A nanobody against UPF0122 protein GX807_03210

The starting design is a 124-residue nanobody that sits against a largely helical surface of UPF0122 protein GX807_03210, from an Erysipelotrichia bacterium.

Target sequence: MSELENIILANKLLEVYGDLLTSNQKAIMSDYYAYNLSFAEIAKNRKISRAAVSDSLKKSLLKLENFENKLQIIKNNGQILKDLEQLEMLSKDVQILELINKIKGMM

Starting design: QVQLQESGGGLVQTGGSLRLSCKASGRTSNVYVMAWSRQAPGKQREFVASIIDFLGLTYYSGSVKGRFTVSRDNAKETVYLQMNDLKPEDSAVYYCAARNGLIGDNSESSFDYWGRGTQVTVSS

Backbone model:
Amino acid sequence: MSELENIILANKLLEVYGDLLTSNQKAIMSDYYAYNLSFAEIAKNRKISRAAVSDSLKKSLLKLENFENKLQIIKNNGQILKDLEQLEMLSKDVQILELINKIKGMM
Amino acid sequence: QVQLQESGGGLVQTGGSLRLSCKASGRTSNVYVMAWSRQAPGKQREFVASIIDFLGLTYYSGSVKGRFTVSRDNAKETVYLQMNDLKPEDSAVYYCAARNGLIGDNSESSFDYWGRGTQVTVSS
């Protein structure tokens, strides 16, 4: 996995499970993975050490990954979307296609 | 608790093609990443390709990019490696690997389960 792929995956975890973190944990995760701030910039802005930033990111990412391991929302939604795309390829019925688009919108 | 079984190896001429299969069984619901690695005699095991199928993400080593394609059939719990334009340096034992976690890298230690391997031999 490249560093870019890990950033993409971390942002998917944060999107789905970020509200289960503390406000401070979510903010530091967002600074790093969503806003591309360095450890030094985060530490300066939040008046904590670089070690505290690193520790918060590691603990938060582990927590988010544990949520996905137990709840599997990301995995299940991904598989549902692939199945819906297959259904779109198999159907020409406008009513069925409209329902597929509605379901995709709810995800 | 996941078992991986490779198949499809064999002897092929330079420029030829092979398709490897890896069937996963056991507690596969927690498997997030499937991958292929290879090891030639006297060399370190090297990463070839990986897939996170439900996110549509694939990743390839530079040595095989453009020639190899990894794919997955979720109904059969099977991952494939389509190998085209094979070269003698592609000769190796090819191993299937799996990881339970979403986050990780492509190093050997990042994978939780390994198959026994299938031999691919590319002749001149």

All structures and binding effects here are computed, not measured. Residues are numbered sequentially along each chain, without an antibody numbering scheme.

All three binding loops take part. CDR1 hydrogen-bonds to target E68, Q72 and K75. In CDR2, F54 and L55 lie against target I74, while D53 forms a salt bridge with target K82. In CDR3, L102 and I103 cover target L9 and L13, and their backbone hydrogen-bonds to target E65. Each trial alters the best design so far, called the working design.

1. If we make G56W/S110G, do we lose affinity? No, predicted affinity rises, and both changes carry forward. Binder G56 has no lasting contact, whereas tryptophan reaches target L81, K82 and E85. Its broad ring suits leucine and the hydrocarbon stems of charged residues. Binder position 110 stays unengaged, so tryptophan is the likelier contributor, though it is not tested alone.

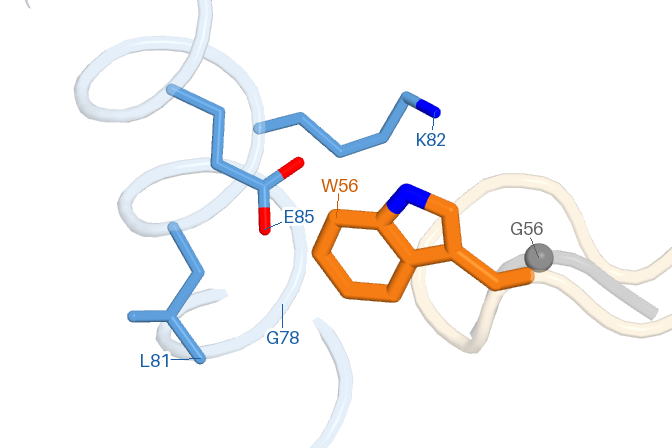
G56W beside target L81, K82 and E85, with the old side chain in gray, the new one in orange and target residues in blue. Each close-up shows one of several predicted models, with close polar atoms joined by dashes; the discussion ignores those that don't recur across predictions.

2. How should G101Y/N106Y rank against the working design? Above it in predicted binding, so both changes stay. Binder Y101 meets target E65 and N69, where glycine has no steady contact. Binder Y106 keeps asparagine's contact with target M1 and adds a hydrogen bond to E5. Tyrosine offers both a packing surface and a hydroxyl, and either ring could be helping.

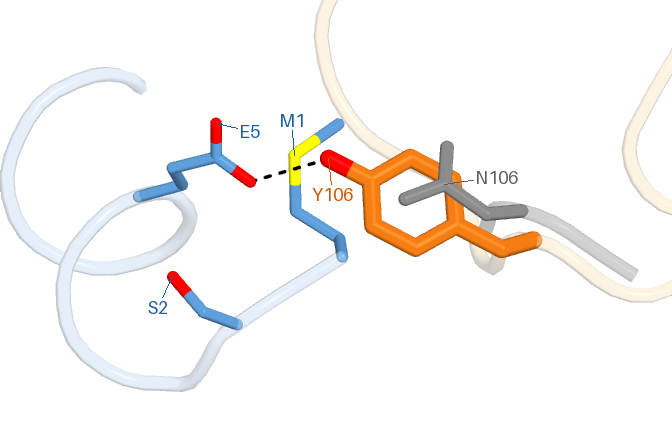
N106Y with target M1, S2 and E5.

3. Does I103R/D105I make a better or a worse binder? A far worse one, by prediction. Binder I103 nestles among target L9, A10 and L61, while arginine only grazes E65, and binder positions 102 and 103 lose their backbone bonds to that glutamate. Binder position 105 is marginal either way. A long, charged side chain probably fits this hydrophobic patch poorly.

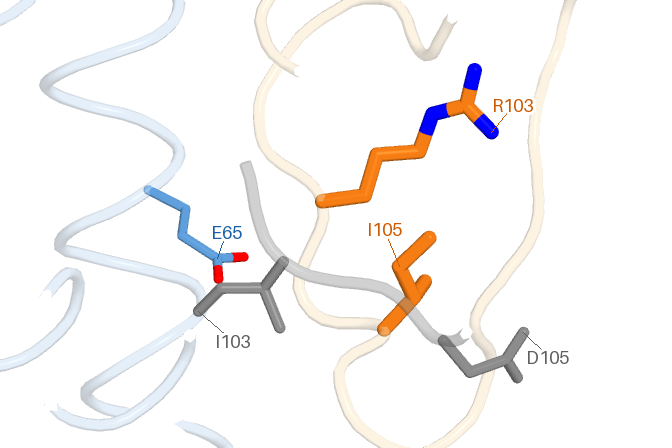
I103R/D105I near target E65, with the old binder laid onto the new pose.

4. Would dropping T58S/Y101F mean missing a better binder? No, predicted binding is about the same, and the working design stands. Binder position 58 gives up only a faint touch on target E5. Binder F101 retains target E65 and N69 and adds L62, suggesting that the tyrosine hydroxyl is dispensable here.

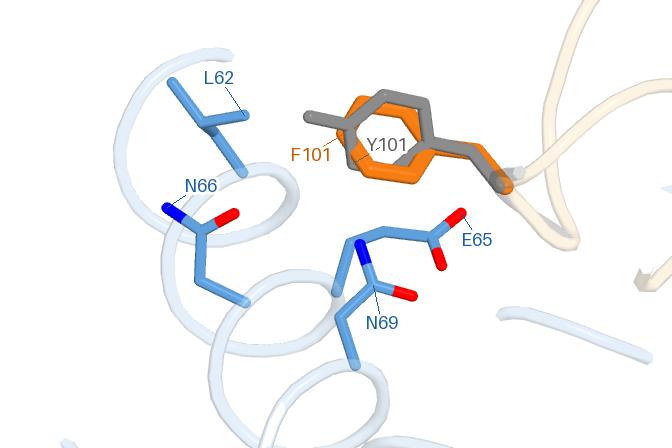
Y101F with target L62, E65, N66 and N69.

5. Does W56G/Y101G/I103V cost us affinity? Yes, predicted affinity falls. The glycines surrender the ring contacts with target L81, K82, E85 and N69, leaving only a brush with E65. Binder V103 preserves isoleucine's contacts and adds target N6, so the missing rings seem the likelier cause.

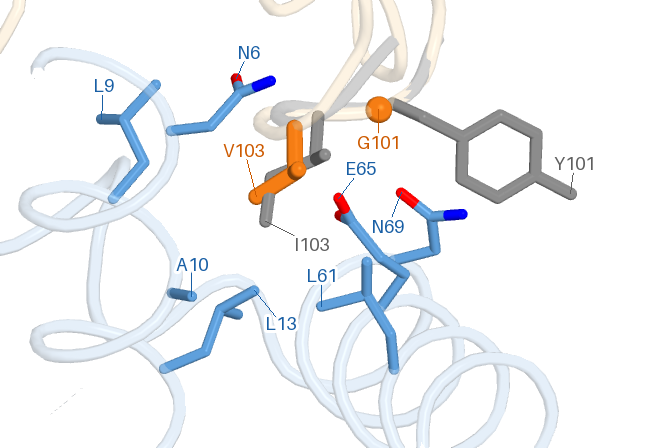
I103V and Y101G with target N6, L9, A10, L61, E65 and N69.

6. Where does D53A/F54L rank beside the working design? Far below it in predicted binding. Alanine cannot make binder D53's salt bridge to target K82, and leucine lacks the flat ring that F54 lays over target I74, K75 and G78. No reliable bound arrangement emerges, so the new contacts and each change's share are unknown.

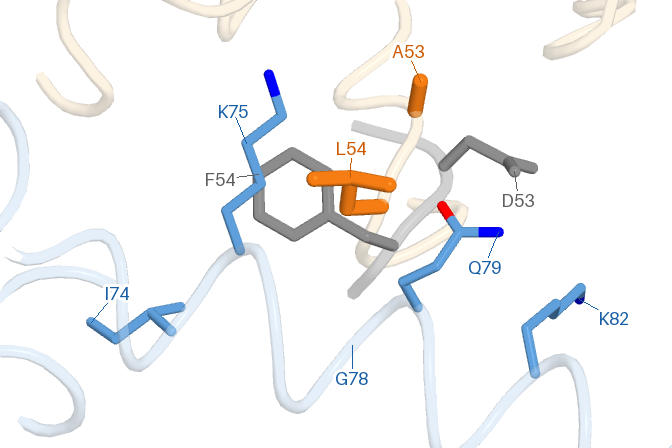
F54L and D53A with target I74, K75, G78 and K82.

7. Is the binder better or worse with F54Y/Y106F? Neither: predicted binding is comparable, and the changes are left behind. Binder Y54 still covers target K75 and G78, trading I74 for Q79. Binder F106 shifts from target M1 to S2 and loses the hydrogen bond to E5. Keeping both rings may matter more than these details.

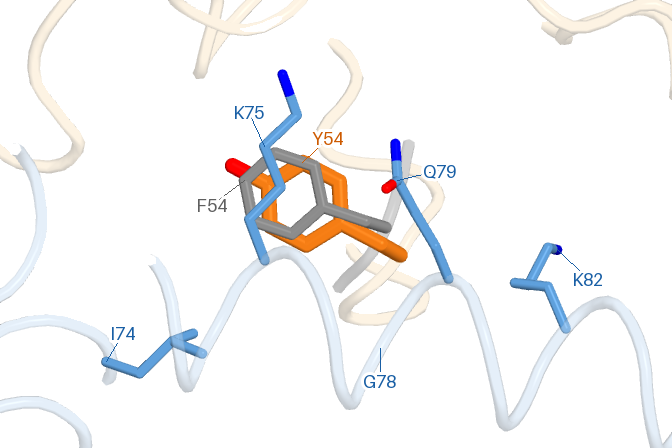
F54Y with target I74, K75, G78 and Q79.

8. If we pass over F54R/Y59Q/R99K, do we miss an improvement? No, predicted binding declines sharply. The binder loses one ring against target I74, K75 and G78 and another against S2 and E5, while its R99 has little contact to lose. Lost aromatic packing is a plausible cause, but the variant cannot be placed on the target with confidence.

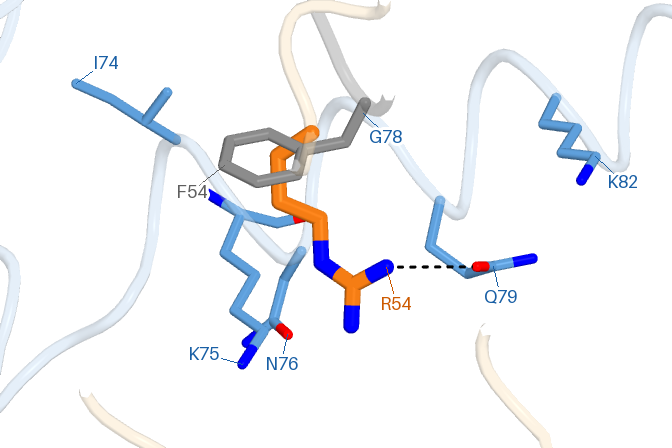
F54R with target I74, K75, G78 and K82.

9. Do we give up affinity with S29T/Y101T? No, predicted affinity holds about level, and the working design is unchanged. Binder position 29 bonds to target Q72 and K75 through its backbone, which threonine also does. Binder T101 keeps target E65 but lets go of N69, so a ring there appears optional in this setting.

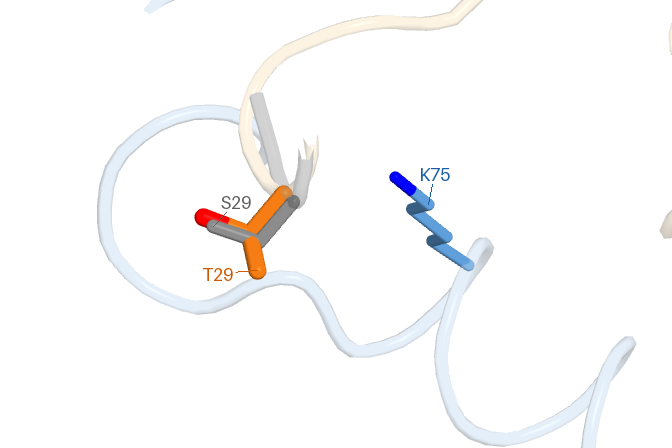
S29T beside target K75.

10. How does V31I/Y59K/I103V compare with the working design? It ranks higher in predicted binding, and all three changes carry forward. Binder I31 keeps the backbone bond to target K75, and K59 retains target S2 while bringing positive charge toward an acidic stretch. Binder V103 holds isoleucine's contacts and adds target N6, which also gains a backbone bond from binder G104. The smaller valine may let the loop settle closer, but no change is isolated.

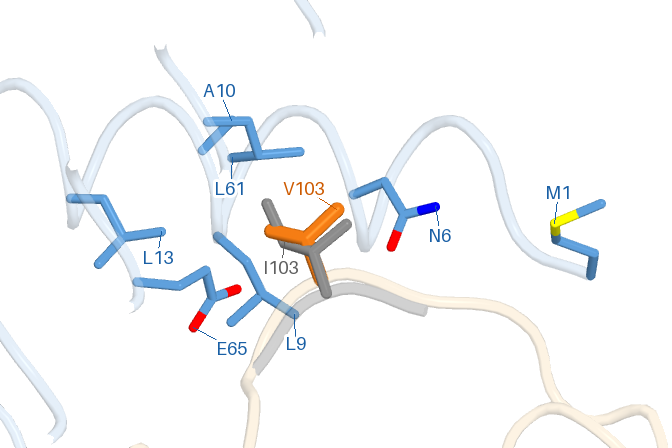
I103V with target N6, L9, A10, L61 and E65.

11. Does S29F/Y101G help or hurt binding? It hurts greatly, according to the prediction. Binder F29 keeps the backbone bond to target K75 but loses the one to Q72, perhaps because its bulk shifts the loop. Binder position 101 only skims target E65 before and after. These small contact differences do not explain so large a drop.

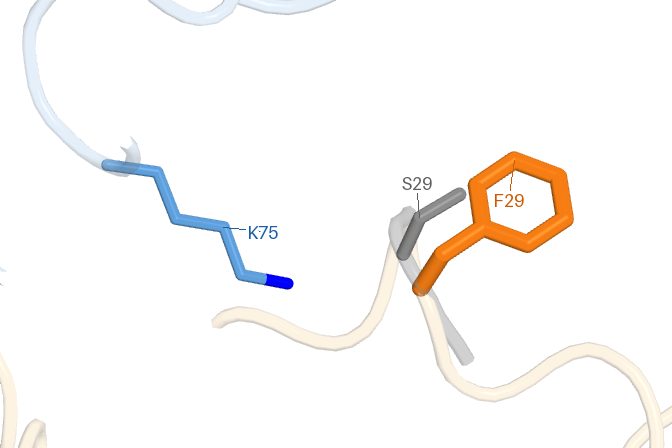
S29F beside target K75.

12. Would we overlook a better binder by skipping Y101F/Y106R? No, this variant is predicted to bind far worse. Binder F101 rests against target E65, while R106 loses tyrosine's packing and hydrogen bond with target E5. Since Y101F is tolerated in trial 4, arginine is the stronger suspect. An opposite charge nearby does not guarantee a salt bridge.

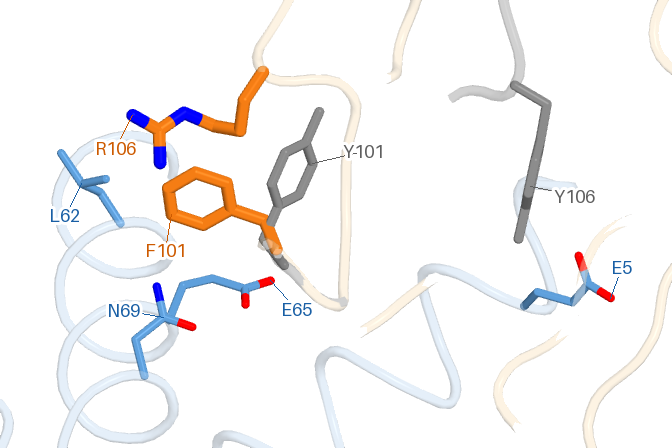
Y101F/Y106R with target E5, L62, E65 and N69.

13. If we make L55S, does affinity suffer? Yes, predicted affinity drops. Binder L55 leans on target I74, whereas the small, polar serine hardly reaches K82. Its neighbors shift too: binder D53 switches its salt bridge from target K82 to K75, and W56 loses target L81. Leucine's hydrophobic contact probably helps position this part of CDR2.

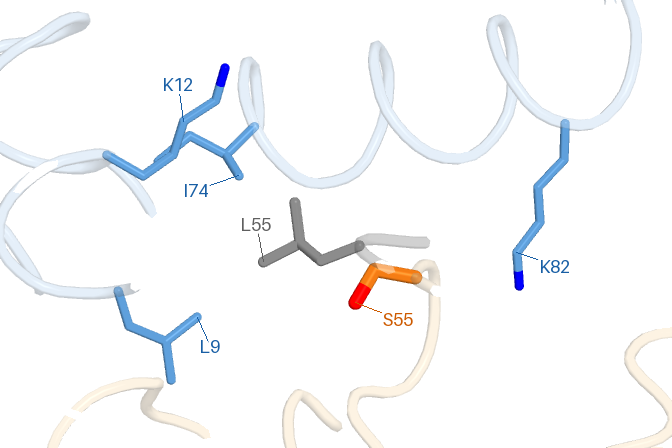
L55S with target L9, K12, I74 and K82.

14. Where should S29N/D53E stand relative to the working design? Below it in predicted binding. Binder N29 preserves the backbone bonds to target Q72 and K75, and E53 preserves the salt bridge to target K82. The contacts leave the decline unexplained, although glutamate's extra length and flexibility could carry a cost.

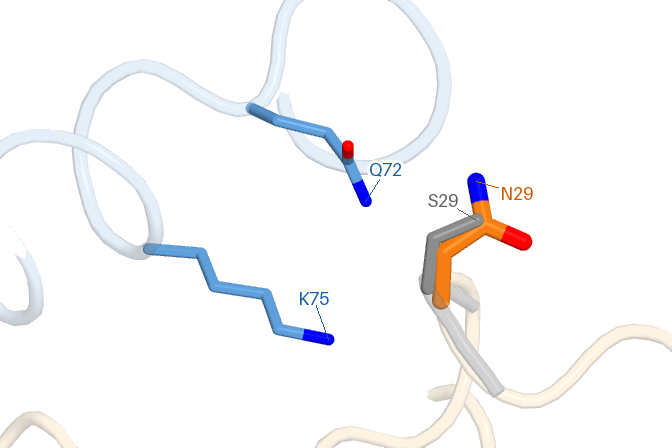
S29N with target Q72 and K75.

15. Does I52V give a stronger or a weaker binder? A stronger one, by prediction, and it becomes the working design. Valine actually gives up isoleucine's contact with target L9. Around it, binder L55 gains target K12, L57 gains target E5, and K59 leaves target S2 for a salt bridge with E3, though binder Y106 loses target E5. Trimming the side chain may let CDR2 seat more favorably.

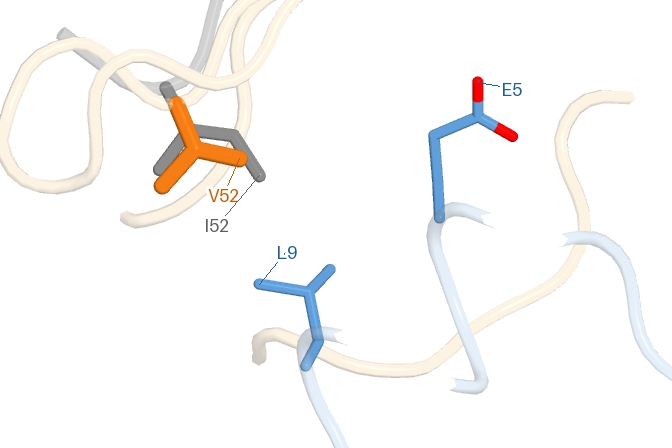
I52V with target E5 and L9.

16. Would leaving out V52I/K59Y/Y101T forfeit a gain? No, predicted binding weakens. Binder I52 recovers target L9, and T101 still touches target E65. However, binder Y59 exchanges salt bridges with target E3 and E5 for contact with M1 and S2, and binder L57 loses target E5 and L9. The CDR2 losses plausibly outweigh the gains.

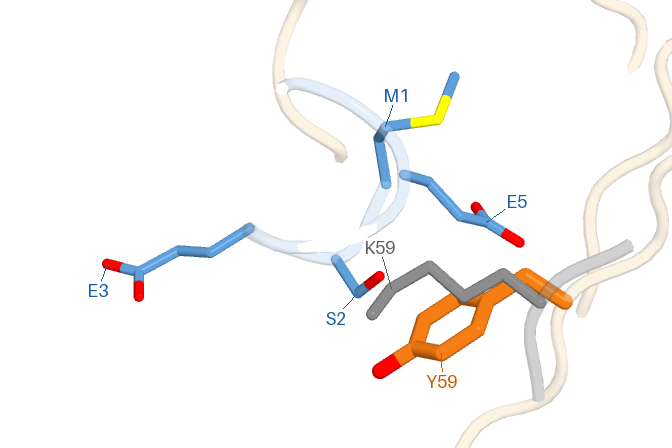
K59Y with target M1, S2, E3 and E5.

17. Is affinity lost with V52F/T58R? Yes, predicted affinity falls steeply. Binder F52 reaches target E5 and L9, which valine does not, while R58 loses threonine's faint touch on target E5. Meanwhile binder L55 loses target K12, and L57 loses target L9. The ring may crowd its neighbors, though arginine could also contribute.

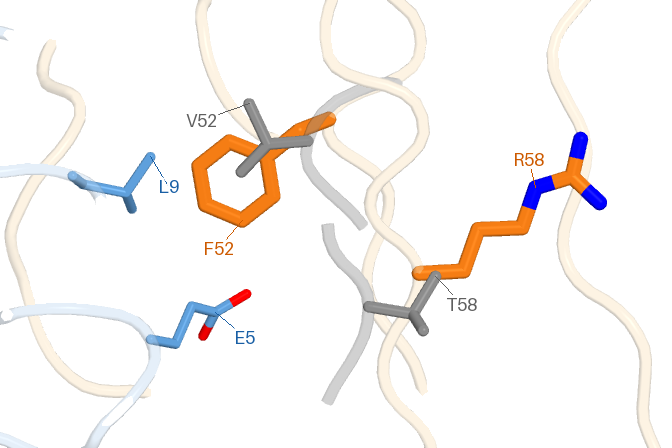
V52F/T58R with target E5 and L9.

18. How does K59Y alone rank against the working design? Lower in predicted binding. Tyrosine contacts target M1, S2 and E5 and hydrogen-bonds to the backbone of the first two, but sacrifices lysine's salt bridges to target E3 and E5. This single change suggests that charge pairing is worth more here than the ring's contacts.

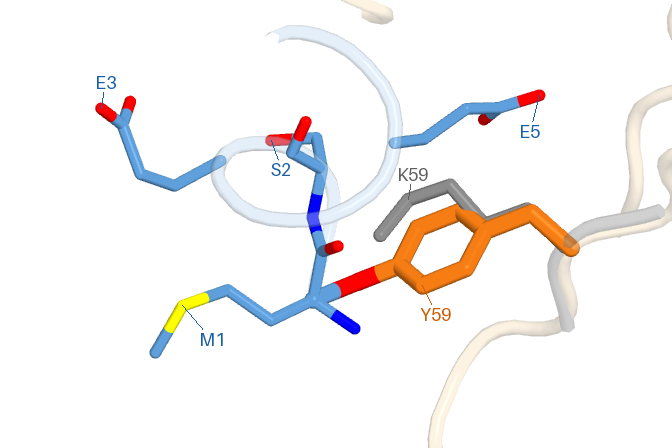
K59Y beside target M1, S2, E3 and E5.

19. Is S29Q/R99H/Y101K a better or a worse binder? It is predicted to be far worse. Binder Q29 keeps the backbone bonds to target Q72 and K75, K101 stays against target E65, and H99 loses only a glancing contact with target N6. Farther away, binder K59 loses its salt bridges to target E3 and E5. The binder may have shifted, but the responsible change is unclear.

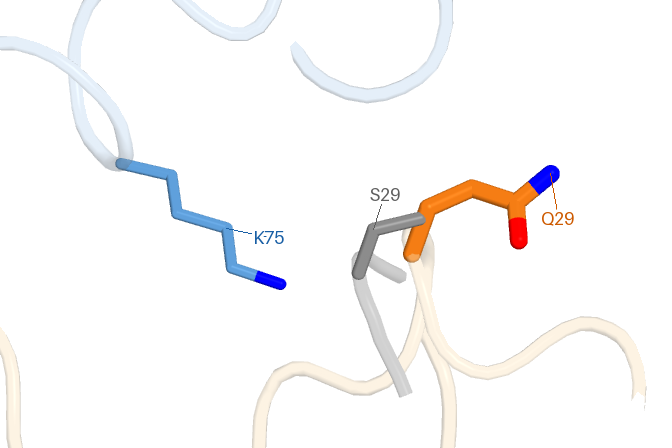
S29Q beside target K75.

The best design overall comes from trial 15 and is predicted to bind far better than the start, with a confidently modelled interface. It carries V31I/I52V/G56W/Y59K/G101Y/I103V/N106Y/S110G.

Final design: QVQLQESGGGLVQTGGSLRLSCKASGRTSNIYVMAWSRQAPGKQREFVASIVDFLWLTKYSGSVKGRFTVSRDNAKETVYLQMNDLKPEDSAVYYCAARNYLVGDYSESGFDYWGRGTQVTVSS

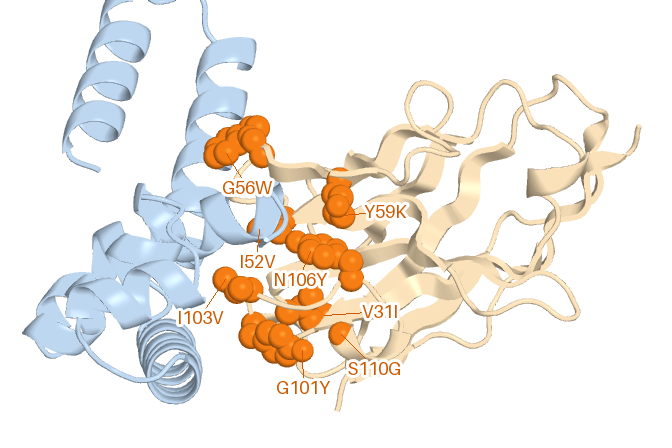
The final complex, with the target in pale blue, the binder in pale orange and side chains that differ from the start as orange spheres.

What does this target want from a binder? The predictions favor a hydrophobic CDR2 core flanked by matching charges. That means an aromatic ring at binder position 54 over target K75 and G78, leucine at 55 against target I74, and tryptophan at 56 against target L81, K82 and E85. On either side, binder D53 pairs with target K82, and binder K59 with target E3 and E5. Valine is favored at binder position 52, apparently because it leaves its neighbors room. Single changes support the choices at 52, 55 and 59, while the rest are inferred from combined changes and contacts.

In CDR3, the predictions favor aliphatic residues at 102 and 103 around target L9, with backbone bonds to target E65. Binder position 101 appears to accept tyrosine, phenylalanine or threonine, and 106 either of those rings. In CDR1, serine or threonine at 29 preserves the backbone bonds to target Q72 and K75, while binder Y32 holds target E68.

The predictions disfavor serine at binder position 55 and trading K59 for tyrosine. With less certainty, they also argue against altering D53, removing the ring at 54 or 56, adding bulk at 29 or 52, and placing glycine at 101 or arginine at 103 or 106.